# Editing a nanobody against a plant UBX domain

The target is the UBX domain of putative plant UBX domain-containing protein 14 from Arabidopsis thaliana.

Target sequence: DRSVVCSICVRFPDGRRKQRKFLKSEPIQLLWSFCYSHMEESEKKEFKLVQAIPGASKTLDYGAKATFDQSGIANSMISVT

Starting nanobody, numbered sequentially along the chain: EVQLVESGGGLVKPGGSLRLSCAASGFFSYILAMAWFRQAPGKEREFVSAIRRGGSTNYARSVKGRFTISRDNAKNSLYLQMNSLRAEDTAVYYCAADARPFLRPPAEKVPYWGQGTLVTVSS

Structure prediction before any mutation:
């Protein structure tokens, strides 16, 4: 149901793209754990998540107390940098 | 939202033992690492020990060999067995959780904390 579910596509530095559906009410920290689940042990280092928006970019704050909906990233493309 | 509740703190004599517990509740599926930190009066919160979902552990040098971190995934619980306690172990101990799998996270980047449980080691 699109009213409660969103899709996030993540682009990794090596060019891989991974997409997953999330509940809009889930905490955005879940996005970080999703990204780590697609990394080999040697790749598991700190990274930044960046949302491209028209004319700009936004670095997501890992410490933010926000859901996917509250952060405005529902149904967006996020780059791992 | 993840909620963490510590218990098991108390007063103990030097050389004694305590076992701390941390019960985790709420949406826990995305937590990849848990940790214990402590804060003595007048000092900054410092790392004690961490454990990954996969079982890997890390310990601060000051506690290695005396403290053992463990977890029970079925109960969503984290434990710290503290043996051979010393006066310098006196602190408020905090349970921490992270969606990142780091075994020594900087405290300022940890998103989830418990309320703390006081451990006093005194004669």
């Amino acid at each position: 149901d699109r009213s409660v579910v969103c899709s996030i596509c993540v682009r990794f530095p090596d060019g891989r793209r991974k997409q997953r559906k999330f509940l809009k009410s889930e905490p955005i920290q879940l996005l970080w754990s999703f990204c780590y689940s697609h990394m080999e042990e040697s790749e598991k280092k700190e990274f930044k998540l960046v949302q491209a928006i028209p004319g700009a970019s936004k670095t997501l704050d890992y410490g933010a107390k926000a859901t996917f909906d509250q952060s405005g990233i529902a149904n967006s493309m996020i780059s791992v940098t | 939202e993840v909620q963490l509740v510590e218990s098991g703190g108390g007063l103990v004599k030097p050389g004694g033992s305590l076992r701390l517990s941390c019960a985790a509740s709420g949406f826990f599926s995305y937590i990849l690492a848990m940790a214990w930190f402590r804060q003595a009066p007048g000092k900054e919160r410092e790392f004690v020990s961490a454990i990954r979902r996969g079982g890997s552990t890390n310990y601060a040098r000051s506690v290695k060999g005396r403290f053992t971190i463990s977890r029970d995934n079925a109960k969503n619980s984290l434990y710290l067995q503290m043996n051979s306690l010393r006066a310098e172990d006196t602190a408020v101990y905090y349970c921490a959780a992270d969606a990142r799998p780091f075994l020594r996270p900087p405290a300022e980047k940890v998103p989830y904390w418990g309320q703390g449980t006081l451990v006093t080691v005194s004669s």

All structures and binding effects described here come from computation, and none has been measured.

## P111L

Problem: Would swapping the starting design for the P111L variant improve predicted binding?

Solution: Yes, it is an improvement, and it becomes the current lead. Proline at this CDR3 position rests against target Y62. Leucine keeps that contact, reaches target Q29 and adds a backbone hydrogen bond to target K65. Its longer reach seems to outweigh two losses: binder R100's contact with target W32 and binder Y112's hydrogen bond to target Q29.

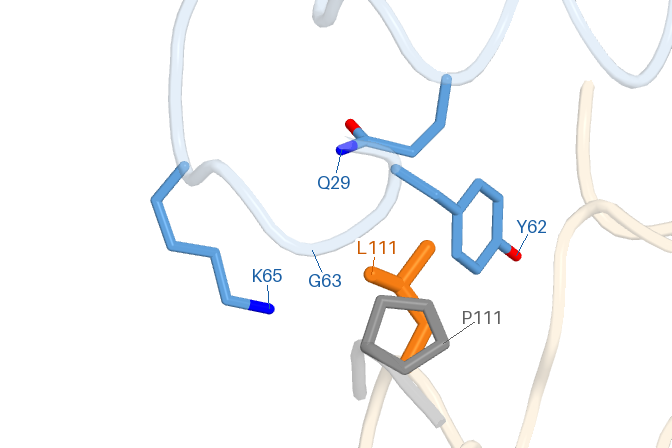
P111L is shown with the old side chain gray, the new one orange, and target Q29, Y62, G63 and K65 blue. Each close-up shows one of several predicted models, with close polar atoms joined by dashes; the text counts only contacts that most of the models share.

## D98E

Problem: Can you tell whether D98E improves or worsens modelled binding?

Solution: It worsens it greatly. In CDR3, D98 both hydrogen-bonds to target Y62 and lies against it, whereas glutamate keeps only the bond. The extra methylene may shift the binder, since its R52 also loses target E41 and its F102 loses target K45.

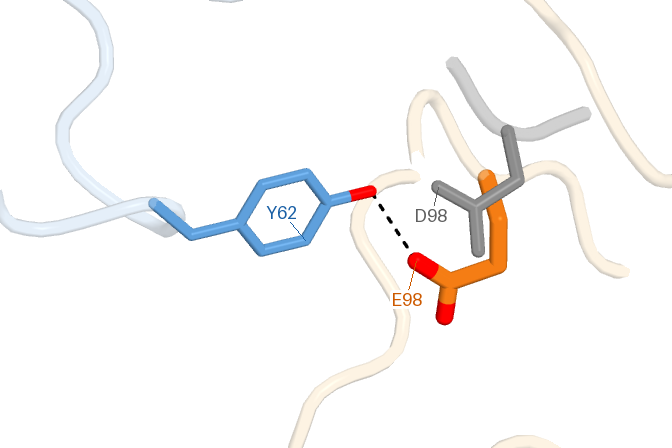
D98E is shown beside target Y62.

## R52Y

Problem: True or false: the R52Y variant is predicted to outperform the current lead.

Solution: False, it underperforms. R52 in CDR2 forms a salt bridge with target E41, while uncharged tyrosine finds no lasting partner. The missing charge pair is the likely cause, though binder F102 also loses touch with target K45.

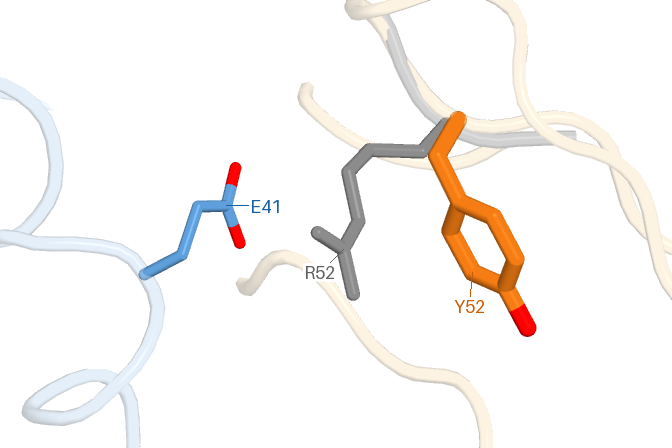
R52Y is shown with target E41.

## A99L

Problem: How does predicted affinity change with A99L?

Solution: It rises sharply, and this variant, which retains P111L, becomes the current lead. Alanine in CDR3 touches target Q29 and Y62 and makes a backbone hydrogen bond to the latter. Leucine preserves all this and reaches target L30, probably filling nonpolar space that alanine leaves empty. Binder Y30 also gains packing and a backbone hydrogen bond with target S33, and binder P101 meets target K44.

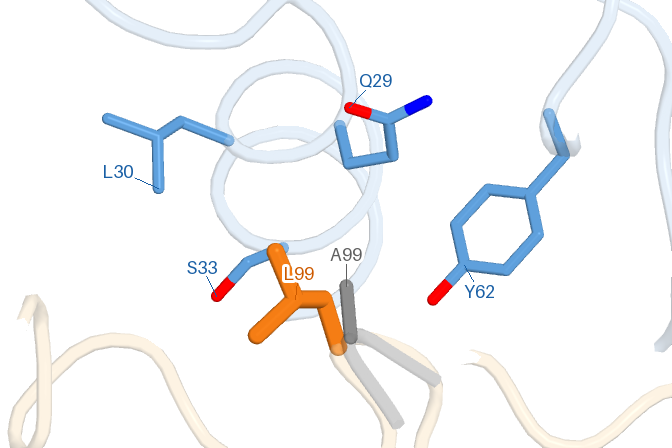
A99L is shown among target Q29, L30, S33 and Y62.

## L32N

Problem: Would replacing the current lead with the L32N variant improve predicted binding?

Solution: No, it is a setback. L32 in CDR1 leans on S33 and Y36 of a target helix. Asparagine trades that packing for a hydrogen bond to S33, which apparently cannot make up for uncovering the aromatic ring.

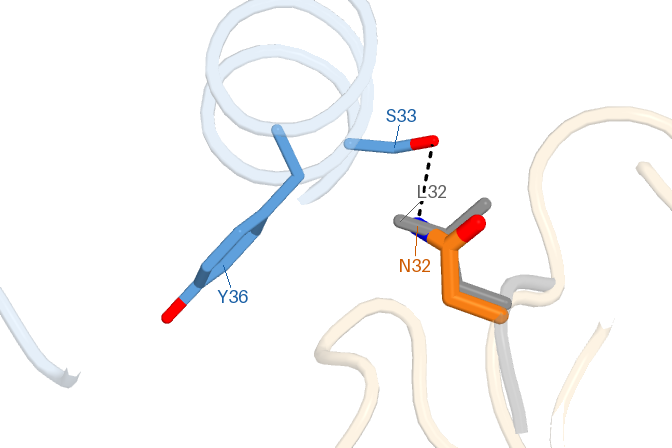
L32N is shown beside target S33 and Y36.

## L99R

Problem: Does L99R strengthen or weaken computed binding?

Solution: It weakens it severely. The CDR3 leucine fits against target Q29, L30 and Y62, but the arginine variant cannot be placed reliably, so its contacts are unknown. A long, charged side chain plausibly suits this uncharged patch poorly.

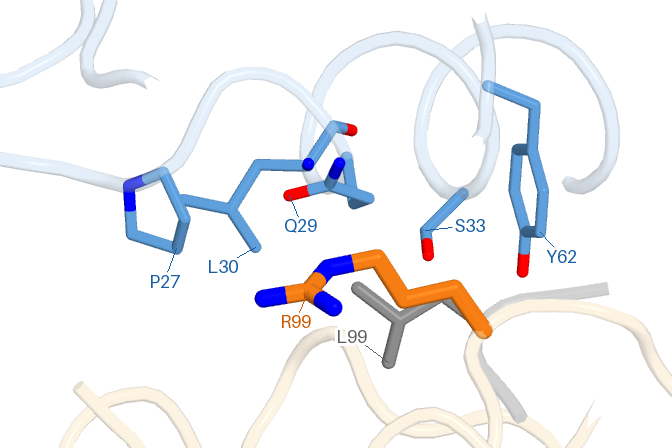
L99R is shown with target P27, Q29, L30, S33 and Y62.

## P101R

Problem: True or false: the P101R variant is expected to bind better than the current lead.

Solution: False, it falls far behind. P101 in CDR3 contacts target Y36 and K44, and with arginine no dependable binding arrangement emerges. Removing proline may loosen the loop, and a positive charge near K44 could add repulsion.

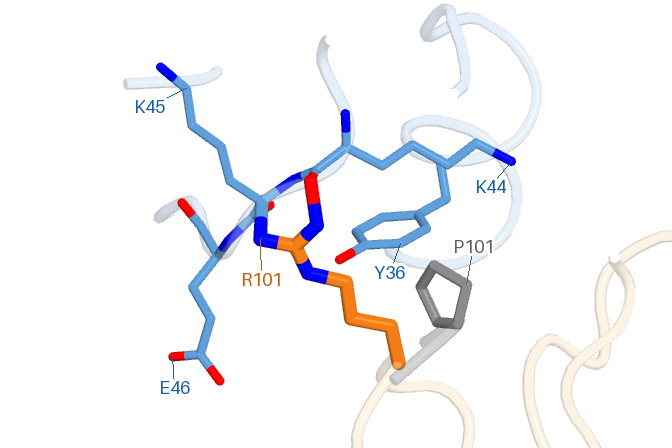
P101R is shown with target Y36, K44, K45 and E46.

## R100F

Problem: What happens to predicted affinity with R100F?

Solution: It falls steeply. In the current lead, R100 of CDR3 lies against the aromatic target residues W32, Y36 and Y62. Phenylalanine leaves the modelled complex uncertain. Aromatic rings often welcome arginine's flat, positively charged tip, and a rigid neutral ring may be a poor substitute.

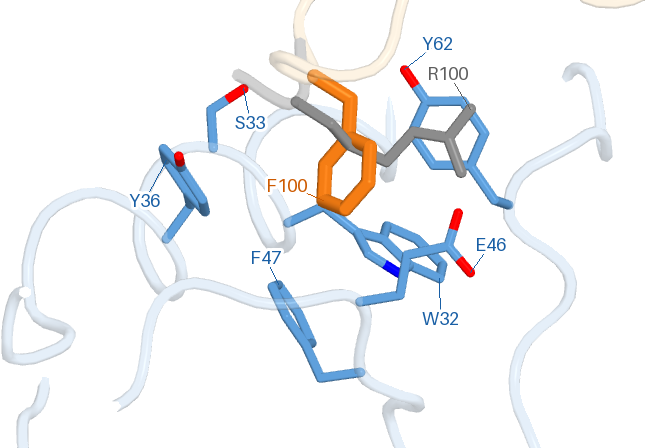
R100F is shown with target residues including W32, Y36 and Y62.

## L32S

Problem: Would trading the current lead for the L32S variant improve modelled binding?

Solution: No, it is a major setback. Leucine in CDR1 covers target S33 and Y36, while the serine variant has no trustworthy placement. Serine is polar and even smaller than asparagine, so it presumably replaces less of that packing.

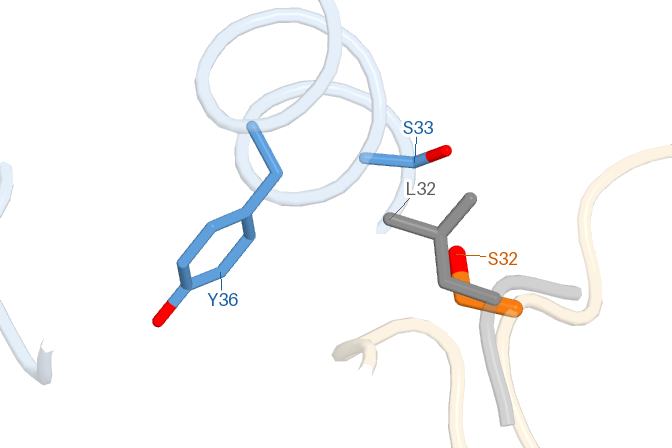
L32S is shown with target S33 and Y36.

## P101A

Problem: Can you tell whether P101A helps or harms predicted binding?

Solution: It harms it greatly. Alanine keeps this CDR3 position's contact with target Y36 but loses target K44. Meanwhile, binder R52 gains packing against target E41, and binder L99 forms a hydrogen bond with target S33, backbone to backbone. These contacts do not explain so large a drop, but both edits here suggest that proline's rigidity matters.

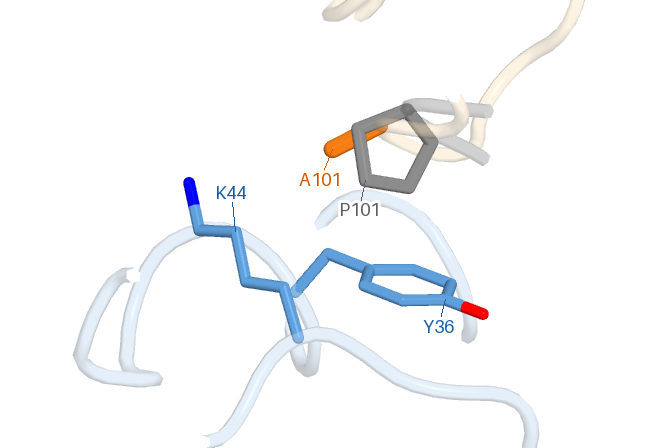
P101A is shown beside target Y36 and K44.

## S29F

Problem: True or false: the S29F variant would beat the current lead in predicted binding.

Solution: False, it does much worse. Binder S29 in CDR1 has no persistent contact with the target, yet phenylalanine there leaves the binding mode unresolved. Contacts offer no explanation, although the bulky ring might disturb the loop.

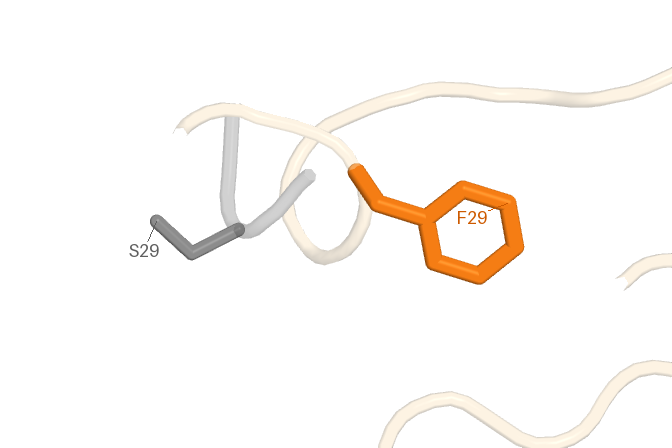
The S29F variant is overlaid on the current lead's pose, with no target residue near enough to draw.

## R100S

Problem: How does predicted affinity respond to R100S?

Solution: It drops sharply, and no convincing complex emerges. Serine is probably too short to span target W32, Y36 and Y62 as the CDR3 arginine does.

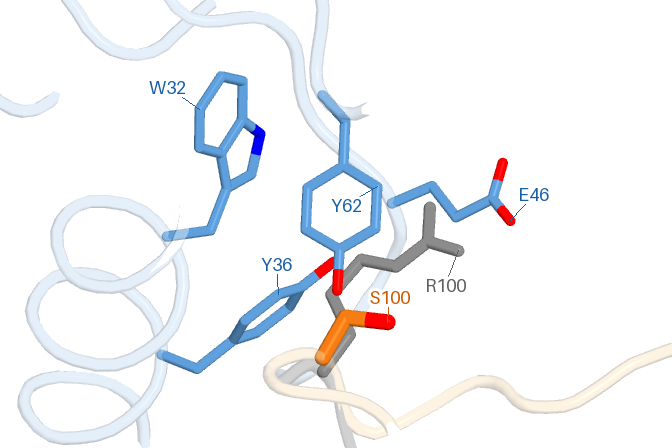
R100S is shown with target W32, Y36, E46 and Y62.

## R100Q

Problem: Would moving from the current lead to the R100Q variant improve computed binding?

Solution: No, it is a large step back, and the binder's placement is again uncertain. Glutamine offers some of arginine's length but none of its charge. Together with phenylalanine and serine, it suggests that the target's aromatic cluster favors reach combined with a positive tip.

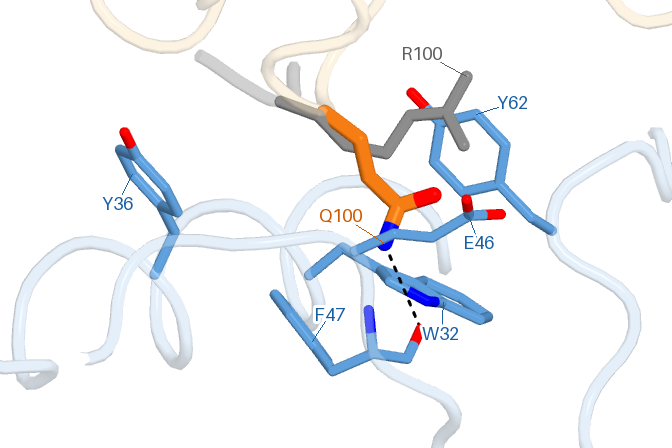
R100Q is shown with target W32, Y36, E46, F47 and Y62.

## R52K

Problem: Does R52K improve or worsen predicted binding?

Solution: Neither; it looks neutral, so the current lead keeps R52. Lysine preserves the salt bridge from CDR2 to target E41. Set beside tyrosine, this suggests that positive charge matters more here than exact shape.

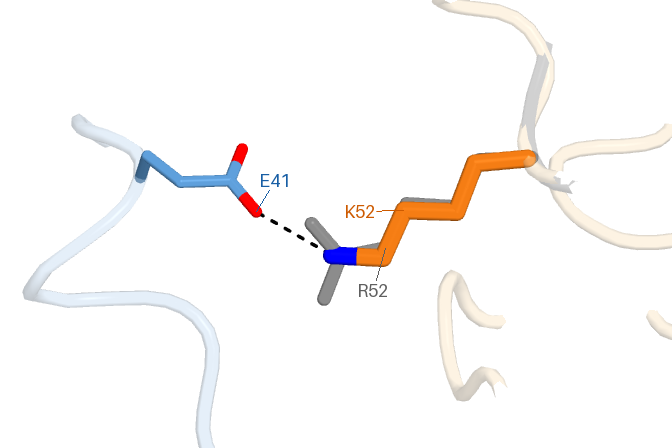
R52K is shown beside target E41.

## L32F

Problem: True or false: the L32F variant is predicted to outperform the current lead.

Solution: False, it underperforms. Phenylalanine retains the CDR1 leucine's contacts with target S33 and Y36 and adds target S37, so lost contacts cannot explain the result. Its ring may simply fit the helix less comfortably.

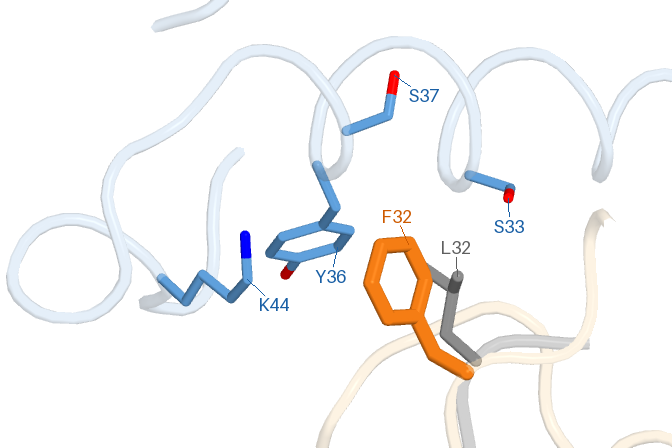
L32F is shown with target S33, Y36, S37 and K44.

## L111H

Problem: What change in predicted affinity follows from L111H?

Solution: It falls. Histidine touches target Q29 and Y62, as the CDR3 leucine does, and also reaches target G63. The contacts give no clear reason, but this patch may prefer a flexible nonpolar side chain to a polar ring.

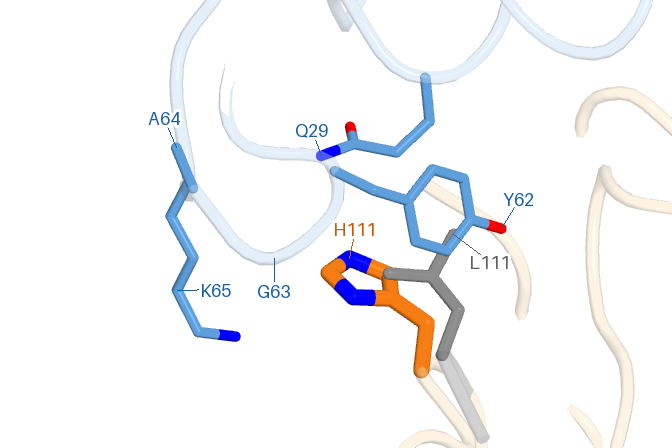
L111H is shown with target Q29, Y62, G63, A64 and K65.

## F102E

Problem: Would exchanging the current lead for the F102E variant improve predicted binding?

Solution: No, it loses ground. F102 in CDR3 lies across target Y36, K45 and E46. Glutamate holds none of them, and binder P101 loses target K44 as well. Despite the nearby lysines, no salt bridge appears, perhaps because target E46 repels the new charge.

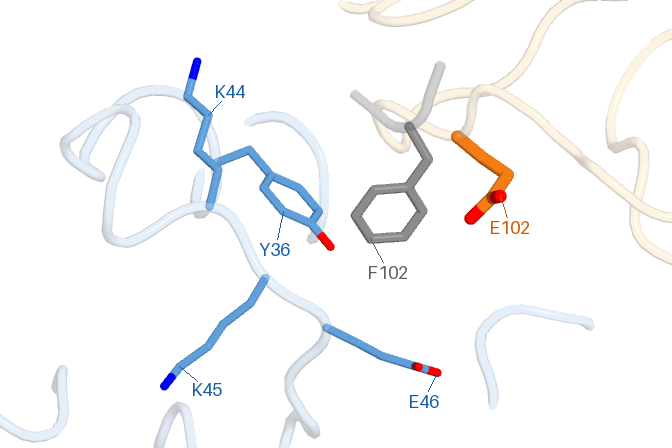
F102E is shown with target Y36, K44, K45 and E46.

## Y30R

Problem: Can you tell whether Y30R improves or worsens modelled binding?

Solution: It worsens it greatly. Y30 in CDR1 nestles against target R20, L30 and S33, with a hydrogen bond to R20 and a backbone hydrogen bond to S33. Arginine retains only the L30 packing and brings its positive charge close to target R20, probably adding repulsion to the lost interactions.

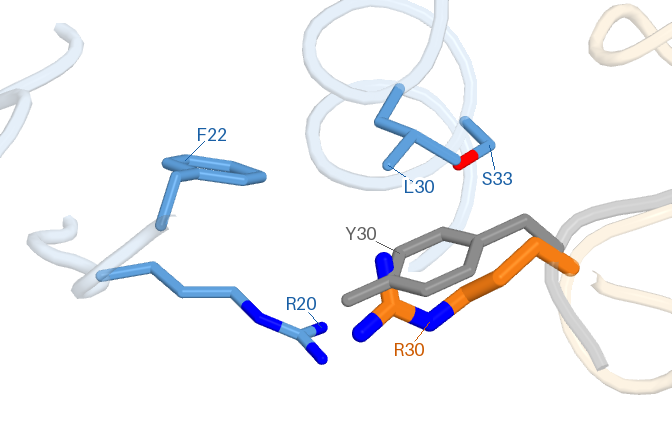
Y30R is shown among target R20, F22, L30 and S33.

## What this target wants from a binder

The best design in the series carries A99L and P111L. Its predicted binding is far better than the starting design's, and its interface is modelled with moderate confidence.

Final sequence: EVQLVESGGGLVKPGGSLRLSCAASGFFSYILAMAWFRQAPGKEREFVSAIRRGGSTNYARSVKGRFTISRDNAKNSLYLQMNSLRAEDTAVYYCAADLRPFLRPPAEKVLYWGQGTLVTVSS

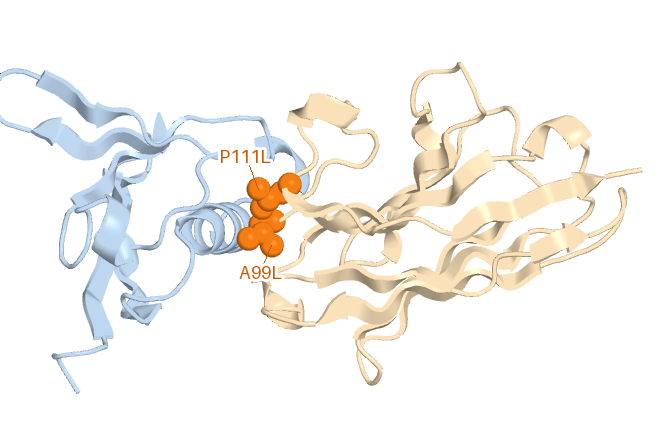
The final complex shows the target in pale blue, the binder in pale orange and the side chains that differ from the start as orange spheres.

The predictions favor a CDR3 that fits closely around the target's aromatic residues. Leucines at binder positions 99 and 111 cover target Q29 and Y62, with L99 also reaching target L30. Binder position 98 does better with aspartate than with the longer glutamate. Position 100 favors arginine against target W32, Y36 and Y62, while a rigid proline at 101 and an aromatic ring at 102 extend the packing around Y36.

In CDR1, the predictions favor tyrosine at 30, facing target R20, and a medium-sized nonpolar leucine at 32. Binder F27 also contacts target E26, P27 and L30, though no variant tests it. In CDR2, either arginine or lysine at 52 supplies the positive partner for target E41.

The predictions argue against a positive charge at binder position 30, 99 or 101, a negative one at 102, polar replacements for the interface leucines, and phenylalanine at 29 or 32. Touching more of the target is not enough: added bulk seems to help only where its shape and chemistry suit the surface.